# A minibinder against a Chlamydiia glutaredoxin

The binder covers a surface of glutaredoxin from Chlamydiia where nonpolar strand residues lie beside an acidic helix, bordered by loops and the protein's N-terminal stretch. All structures and binding effects described here come from computation rather than experiment.

Target sequence: MEEEHQSILVLYHKMSCPFCKKVRDYLKEIKKTIPMKDIDKDPKAKEELLHLGGKSQVPCLFIDGAPLYESDDIIEYLKEKKDILP

Starting binder, 94 residues: HNLLRRILRRLRRLRRMLERIRPNQFTDEMFQRFVRILQRIVGGNPELQQMLQEMIQLVAASTITAEIIRRRRLYRTIEIAIFRIIRRVRRRLQ

Co-folded model of the target and the binder:
């Protein structure tokens, strides 16, 4: 039995944020797609980020429900954990 | 810088320990053990202690009903903590 078991990834972002663009551009560069929630377009996404992540800062990558902040850390995490991406 | 290098070596060892455990099998007892080890590794460094505490508090505040989902989140919380602290220590050593 395979480990069931791609991690669940969600990127909280907004289009006007240059640091969010860094993360989105990296995903495009490596030709990967993950679910994204735009906190400016979706008020529920902003509320979710605050409650689950502890602050409304973007970009924030949730990995199996655990938040990772800071664009450079997010990119490096994805580089180190390539098998976490679908 | 000798203290920071020792912290880095211990964090890398702890990361290797974590990698031997499957996220679906990561129990509350394992989580608490890793938290205690991390607290000892970061010692009295106020910046690293604050980073660790912020991540732990987010987990403690959440309610989870499905055991597997909770285990995976606990695992990722430890994994991300180790990852972020390693990066902070490496920046300080530069």
């Amino acid at each position: 039995m395979e480990e069931e078991h791609q991690s669940i990834l969600v990127l909280y972002h907004k289009m006007s944020c240059p640091f969010c663009k860094k993360v989105r551009d990296y995903l495009k560069e490596i030709k990967k797609t993950i679910p994204m929630k735009d906190i400016d377009k979706d008020p529920k996404a902003k509320e979710e980020l605050l409650h689950l992540g502890g602050k409304s800062q973007v970009p924030c990558l949730f990995i199996d429900g655990a938040p990772l902040y800071e664009s450079d850390d997010i990119i490096e995490y994805l580089k180190e954990k390539k098998d976490i991406l679908p | 810088h000798n203290l920071l290098r020792r912290i880095l070596r211990r964090l890398r060892r702890l990361r290797r320990m974590l990698e031997r455990i499957r996220p679906n099998q990561f129990t509350d007892e394992m989580f608490q053990r890793f938290v205690r080890i991390l607290q000892r590794i970061v010692g009295g460094n106020p910046e690293l202690q604050q980073m660790l505490q912020e991540m732990i508090q987010l987990v403690a505040a959440s309610t989870i009903t499905a055991e597997i989902i909770r285990r995976r989140r606990l695992y990722r919380t430890i994994e991300i903590a180790i990852f972020r602290i390693i990066r902070r220590v490496r920046r300080r050593l530069q």

The binder's fourth helix supplies most of the interface. Its R72 and R76 face target S7 and D64, its I80 rests on the strands, and its E79, F83 and R87 run along the target helix. Each variant is compared with the parent sequence, meaning the best design so far. Substitutions always refer to the binder.

## The target's D64 loop and N-terminal edge

With S62->A and R76->Y, predicted affinity falls. Tyrosine keeps the arginine's hydrogen bond to target S7 and reaches target I84, but cannot form its salt bridge with target D64. Binder A62, in a loop, only grazes target L52. The lost charge pair is a plausible cause, though the substitutions are not tested separately.

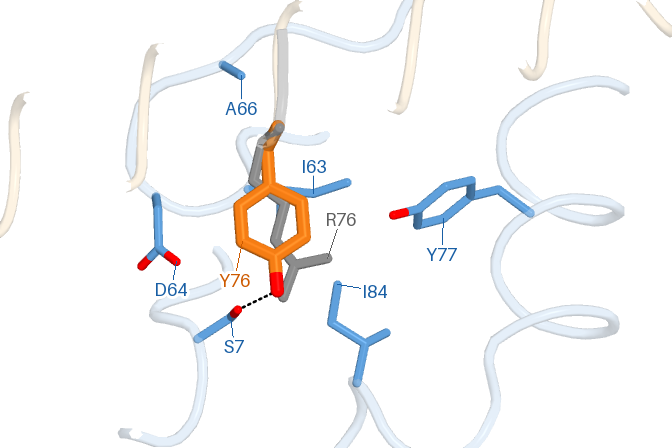
R76->Y near target S7, I63, D64 and I84, with the old side chain gray, the new one orange and target residues blue. Throughout, dashed lines are the polar contacts of just the one model drawn; the discussion ignores those that don't recur across predictions.

Pairing L58->N with R76->Y leaves predicted binding about the same. On binder helix 3, asparagine gives up leucine's packing against target G53 and P67. Binder Y76 again lacks the salt bridge, although here it stays against target D64. The contacts do not explain why these losses are tolerated, and the parent sequence is kept.

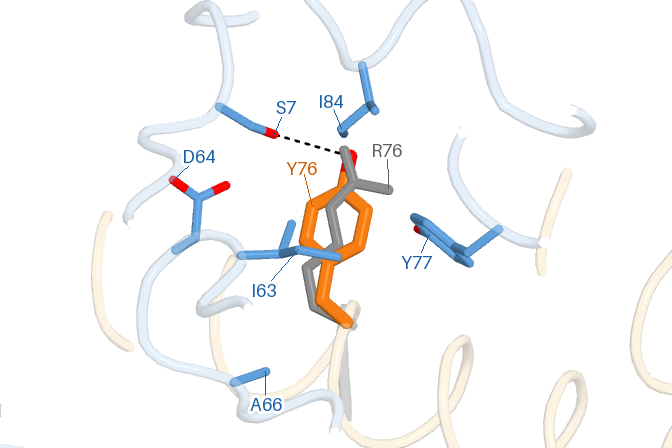
R76->Y beside target S7, I63, D64 and I84.

R15->M with R76->E is predicted to weaken binding. Binder R15 makes only a glancing contact to begin with, so position 76 is the likelier cause. Glutamate there gains a hydrogen bond to target Y77, but loses the one to S7 and puts a negative charge beside target D64, presumably turning attraction into repulsion.

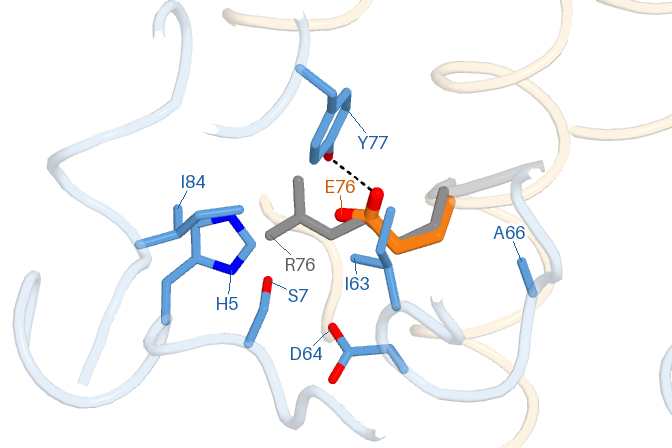
R76->E among target S7, I63, D64 and Y77.

R22->P makes little difference to the modelled interaction and is not kept. The arginine, in a binder loop, lies against target E3, whereas proline has no lasting contact. This peripheral interaction appears dispensable.

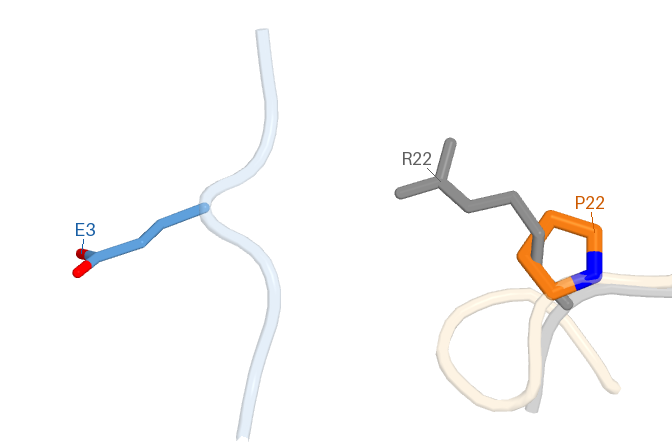
R22->P near target E3.

The variant with N24->K and M55->Y is about as likely to bind as the parent sequence, by the model, and is set aside. Either residue at binder position 24 merely brushes target E3 and E4. Binder Y55 gains a hydrogen bond to the backbone of target P67, perhaps offset by losses elsewhere, including the bond from binder R72 to target S7.

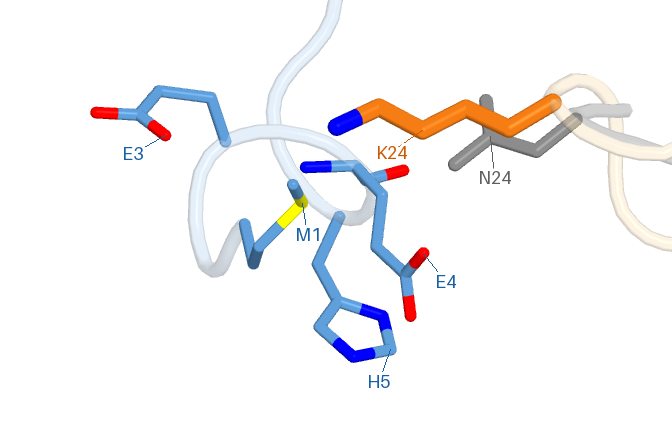
N24->K beside target M1, E3, E4 and H5.

## The target's acidic helix and the binder's body

F83->L alone is expected to reduce affinity. The phenylalanine ring spreads across target L68, D73, E76, Y77 and E80, while leucine retains only Y77. Both are hydrophobic, which suggests that the site needs the reach or flat shape of a ring.

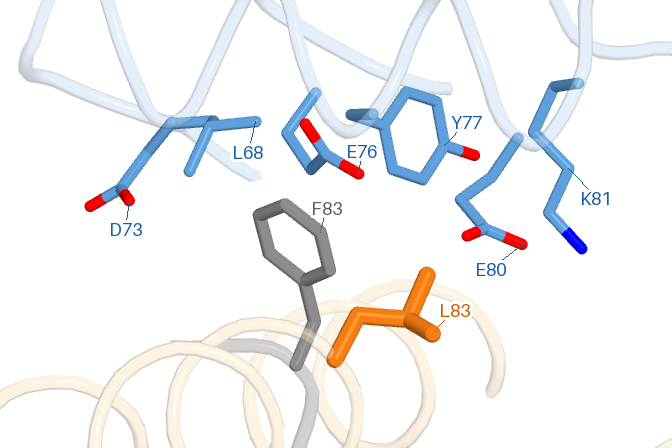
F83->L against target L68, D73, E76, Y77 and E80.

Combining R76->L with F83->V makes the design far less likely to bind, by the model. No reliable bound arrangement emerges, so new contacts cannot be described. Removing both the salt bridge to target D64 and the ring on the target helix may leave too little to position the binder.

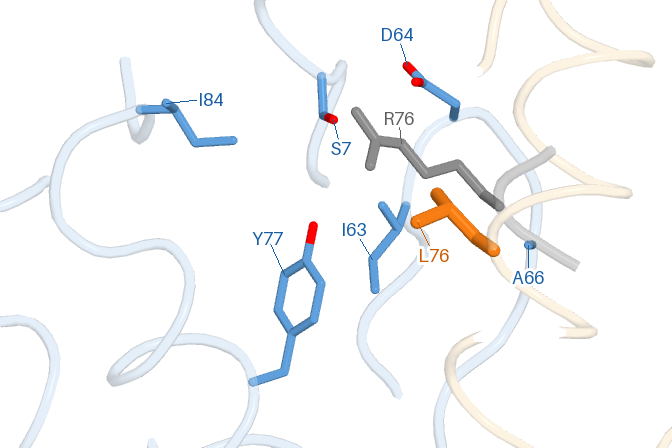
R76->L with target S7, I63 and D64.

With R72->Q and F83->L, predicted affinity falls sharply. Binder L83 again reaches only target Y77, and Q72 stays against target D64 without arginine's salt bridge or its hydrogen bond to target S7. Since the drop exceeds that for F83->L alone, the polar contacts of binder R72 probably matter.

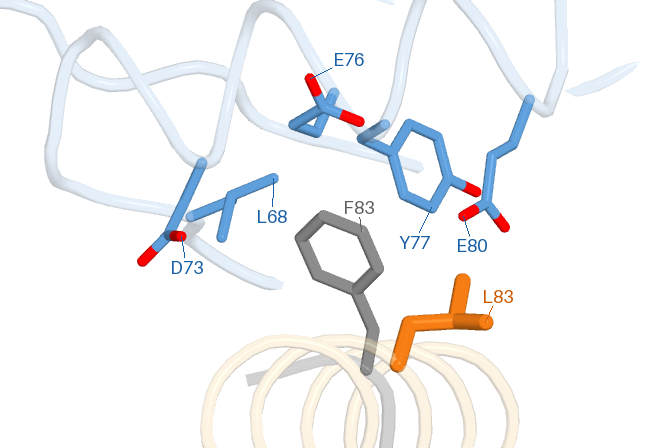
F83->L beside target L68, Y77 and E80.

With M17->R and L48->Y, the modelled interaction gets stronger. These positions, on binder helices 1 and 3, have no persistent target contact before or after, so the interface offers no explanation. An effect on the binder's own fold is possible. Both substitutions enter the parent sequence.

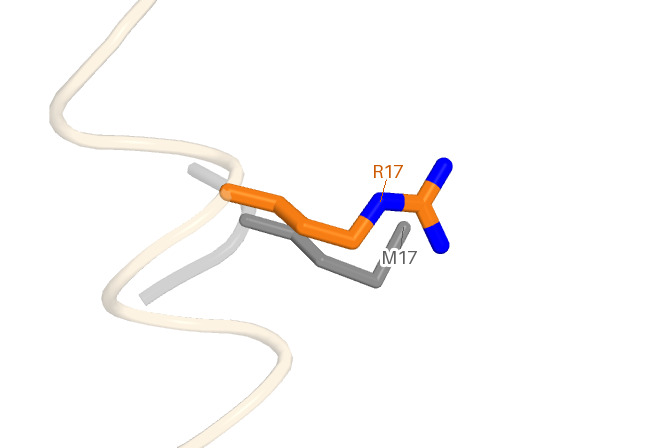
M17->R, with no target residue close enough to draw.

## The target's strands and their charged borders

I80->A with R88->E is predicted to weaken binding greatly. Binder I80 sits against target I63, A66 and L68, a nonpolar patch that alanine no longer reaches. Binder position 88 stays clear of the target either way. Lost hydrophobic packing is the simplest reading, though reversing a charge on a helix facing an acidic surface could contribute.

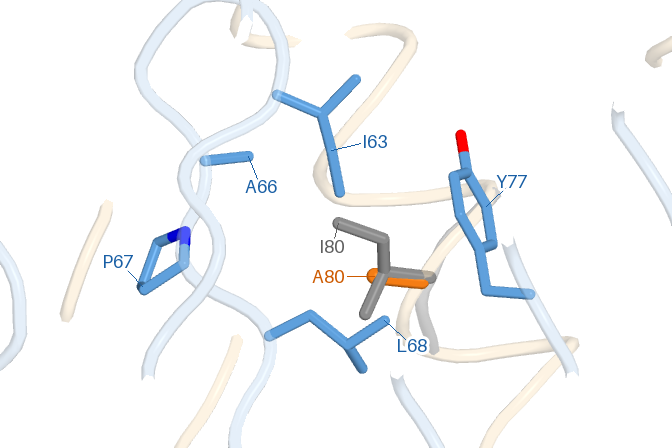
I80->A over target I63, A66 and L68.

L58->G together with R88->M is expected to reduce affinity. Glycine has no side chain to replace leucine's contact with target G53 and P67, and binder M88 does not engage the target. Because the earlier asparagine variant also loses that packing without a net penalty, glycine's tendency to destabilize helices, or the lost charge at 88, may be involved.

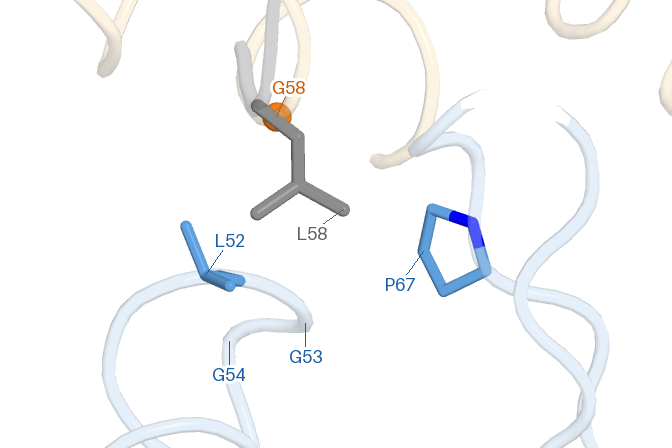
L58->G near target L52, G53, G54 and P67.

The modelled interaction gets much weaker with R72->L and F83->K, and the binder cannot be placed with confidence. Leucine cannot reproduce arginine's polar bonds to target S7 and D64. Lysine might seem suited to the acidic target helix, but its flexible chain is probably a poor replacement for a broad ring.

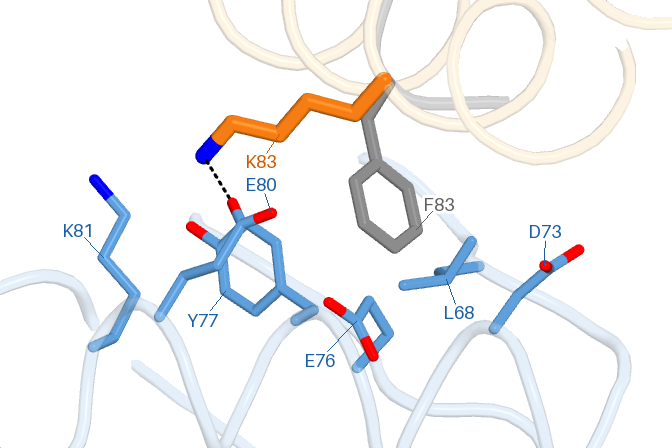
F83->K with target L68, D73, E76, Y77 and E80.

A variant carrying R76->Y and R88->H is less likely to bind, by the model. Binder Y76 again keeps the hydrogen bond to target S7 and trades the D64 salt bridge for contact with target I84, while binder H88 remains out of contact. Across these pairings, tyrosine at 76 is at best tolerated.

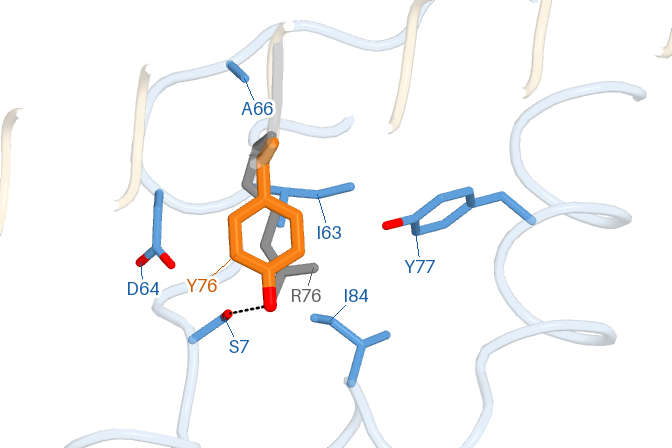
R76->Y among target S7, I63, D64 and I84.

For R76->F with I80->Y, predicted affinity falls steeply. Binder Y80 extends the strand contact to target P67 and Y77, but F76 loses the polar bonds to target S7 and D64, and binder F83 leaves target L68. A wider footprint apparently fails to compensate, and the bulky rings may crowd the interface.

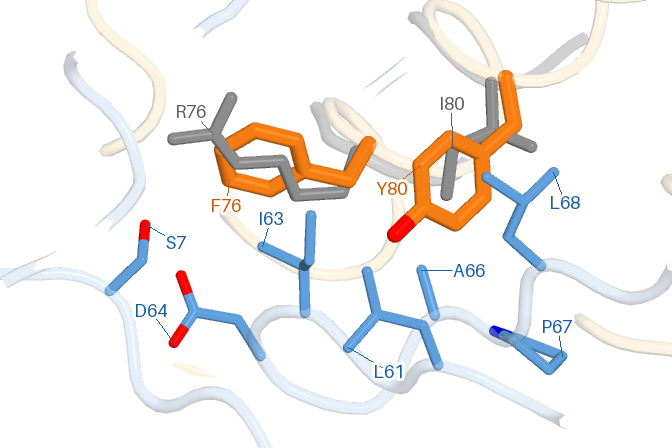
I80->Y and R76->F facing target S7, I63, D64, A66, P67 and L68.

E79->R by itself is expected to reduce affinity substantially. The glutamate forms a hydrogen bond to target Y77 and a salt bridge with target K81. Arginine pairs with target E4 instead and brings positive charge close to K81, which also loses its bridge to binder E19. Although much of this target surface is acidic, this spot seems to call for a negative partner.

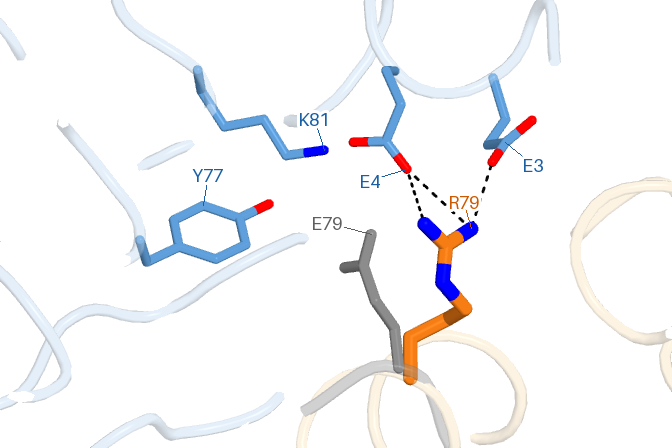
E79->R near target E3, E4, Y77 and K81.

## Along the binder's third and fourth helices

I56->V with A81->V is predicted to strengthen binding. Neither position, on binder helices 3 and 4 respectively, holds a target contact in either form, and binder F83 actually loses its contact with target L68. The gain is not explained by the interface and might reflect packing within the binder. Both valines are carried forward.

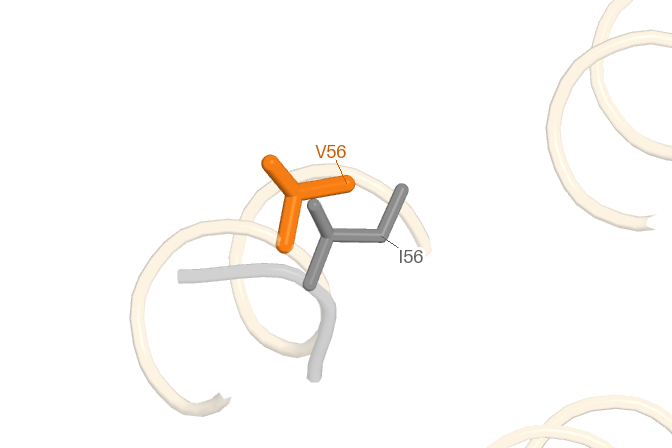
I56->V, with no target residue near enough to show.

After F83->H, predicted affinity is essentially unchanged. Histidine keeps the packing against target E76 and Y77, loses that against E80, and forms a hydrogen bond to the backbone of target D73. Set beside the leucine result, this suggests that a flat ring matters more than hydrophobicity alone. The parent sequence retains phenylalanine.

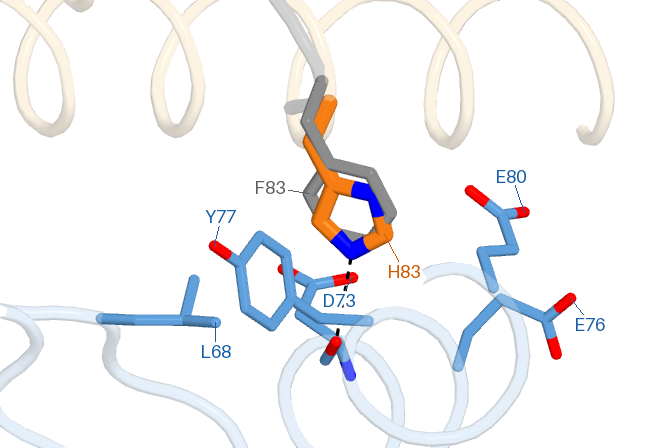
F83->H against target D73, E76, Y77 and E80.

The modelled interaction holds steady with R22->P and I80->L, and neither is adopted. Proline removes only fleeting contacts with the target's N-terminus. Leucine covers target I63, A66 and L68 as isoleucine does and also reaches Y77, so a similarly sized aliphatic side chain appears sufficient.

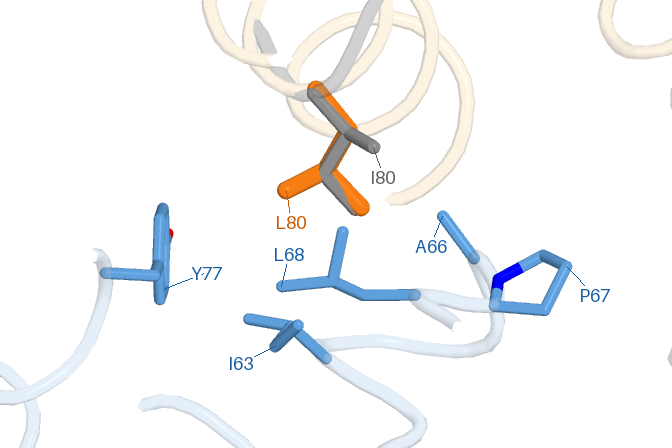
I80->L over target I63, A66, L68 and Y77.

T77->S is expected to enhance affinity and joins the parent sequence. Threonine and serine both just skim target A66, but binder F83 regains its contact with target L68. Removing a methyl group may let helix 4 settle more comfortably, although the local contacts cannot establish that.

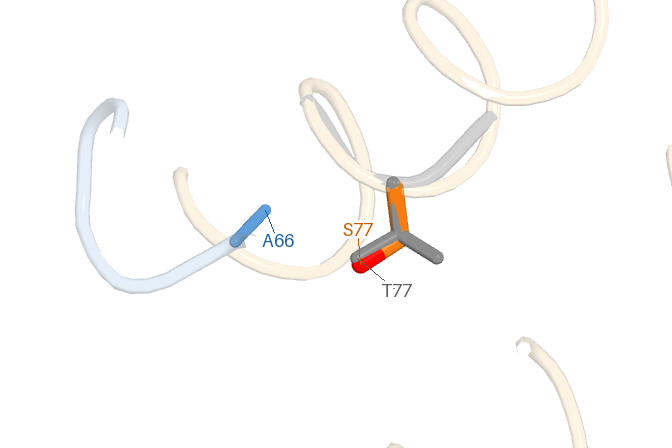
T77->S beside target A66.

## The interface as a whole

The best design overall carries M17->R, L48->Y, I56->V, T77->S and A81->V, and by the model it is far more likely to bind than the starting design.

Final sequence: HNLLRRILRRLRRLRRRLERIRPNQFTDEMFQRFVRILQRIVGGNPEYQQMLQEMVQLVAASTITAEIIRRRRLYRSIEIVIFRIIRRVRRRLQ

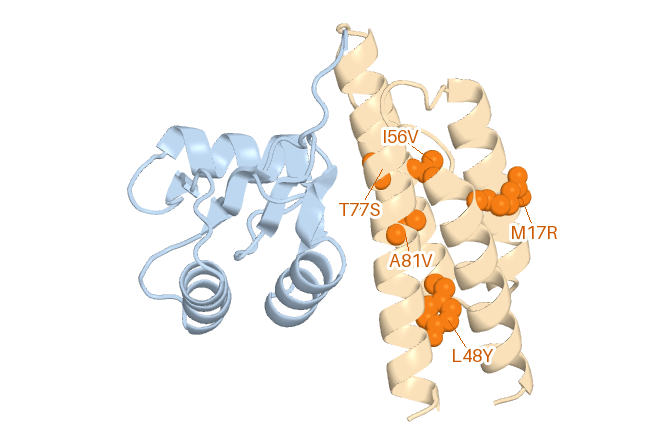
The whole final complex, with the target pale blue, the binder pale orange and side chains that differ from the start as orange spheres.

The retained substitutions all lie outside the main contacts, and the predictions favor preserving the binding face of helix 4. That means arginines at binder positions 72 and 76 for target S7 and D64, and glutamate at 79 for target Y77 and K81. They favor isoleucine or leucine at binder position 80 for the nonpolar strand patch, and a flat ring, phenylalanine or histidine, at 83 for the target helix. Binder E19, L58, R73, R84 and R87 complete the modelled interface, though of these only L58 is varied.

The predictions argue most directly against arginine at binder position 79 and a side chain without a ring at 83. Paired substitutions also caution against an acid or a purely nonpolar residue at 76, a neutral residue at 72, alanine or tyrosine at 80, and glycine at 58.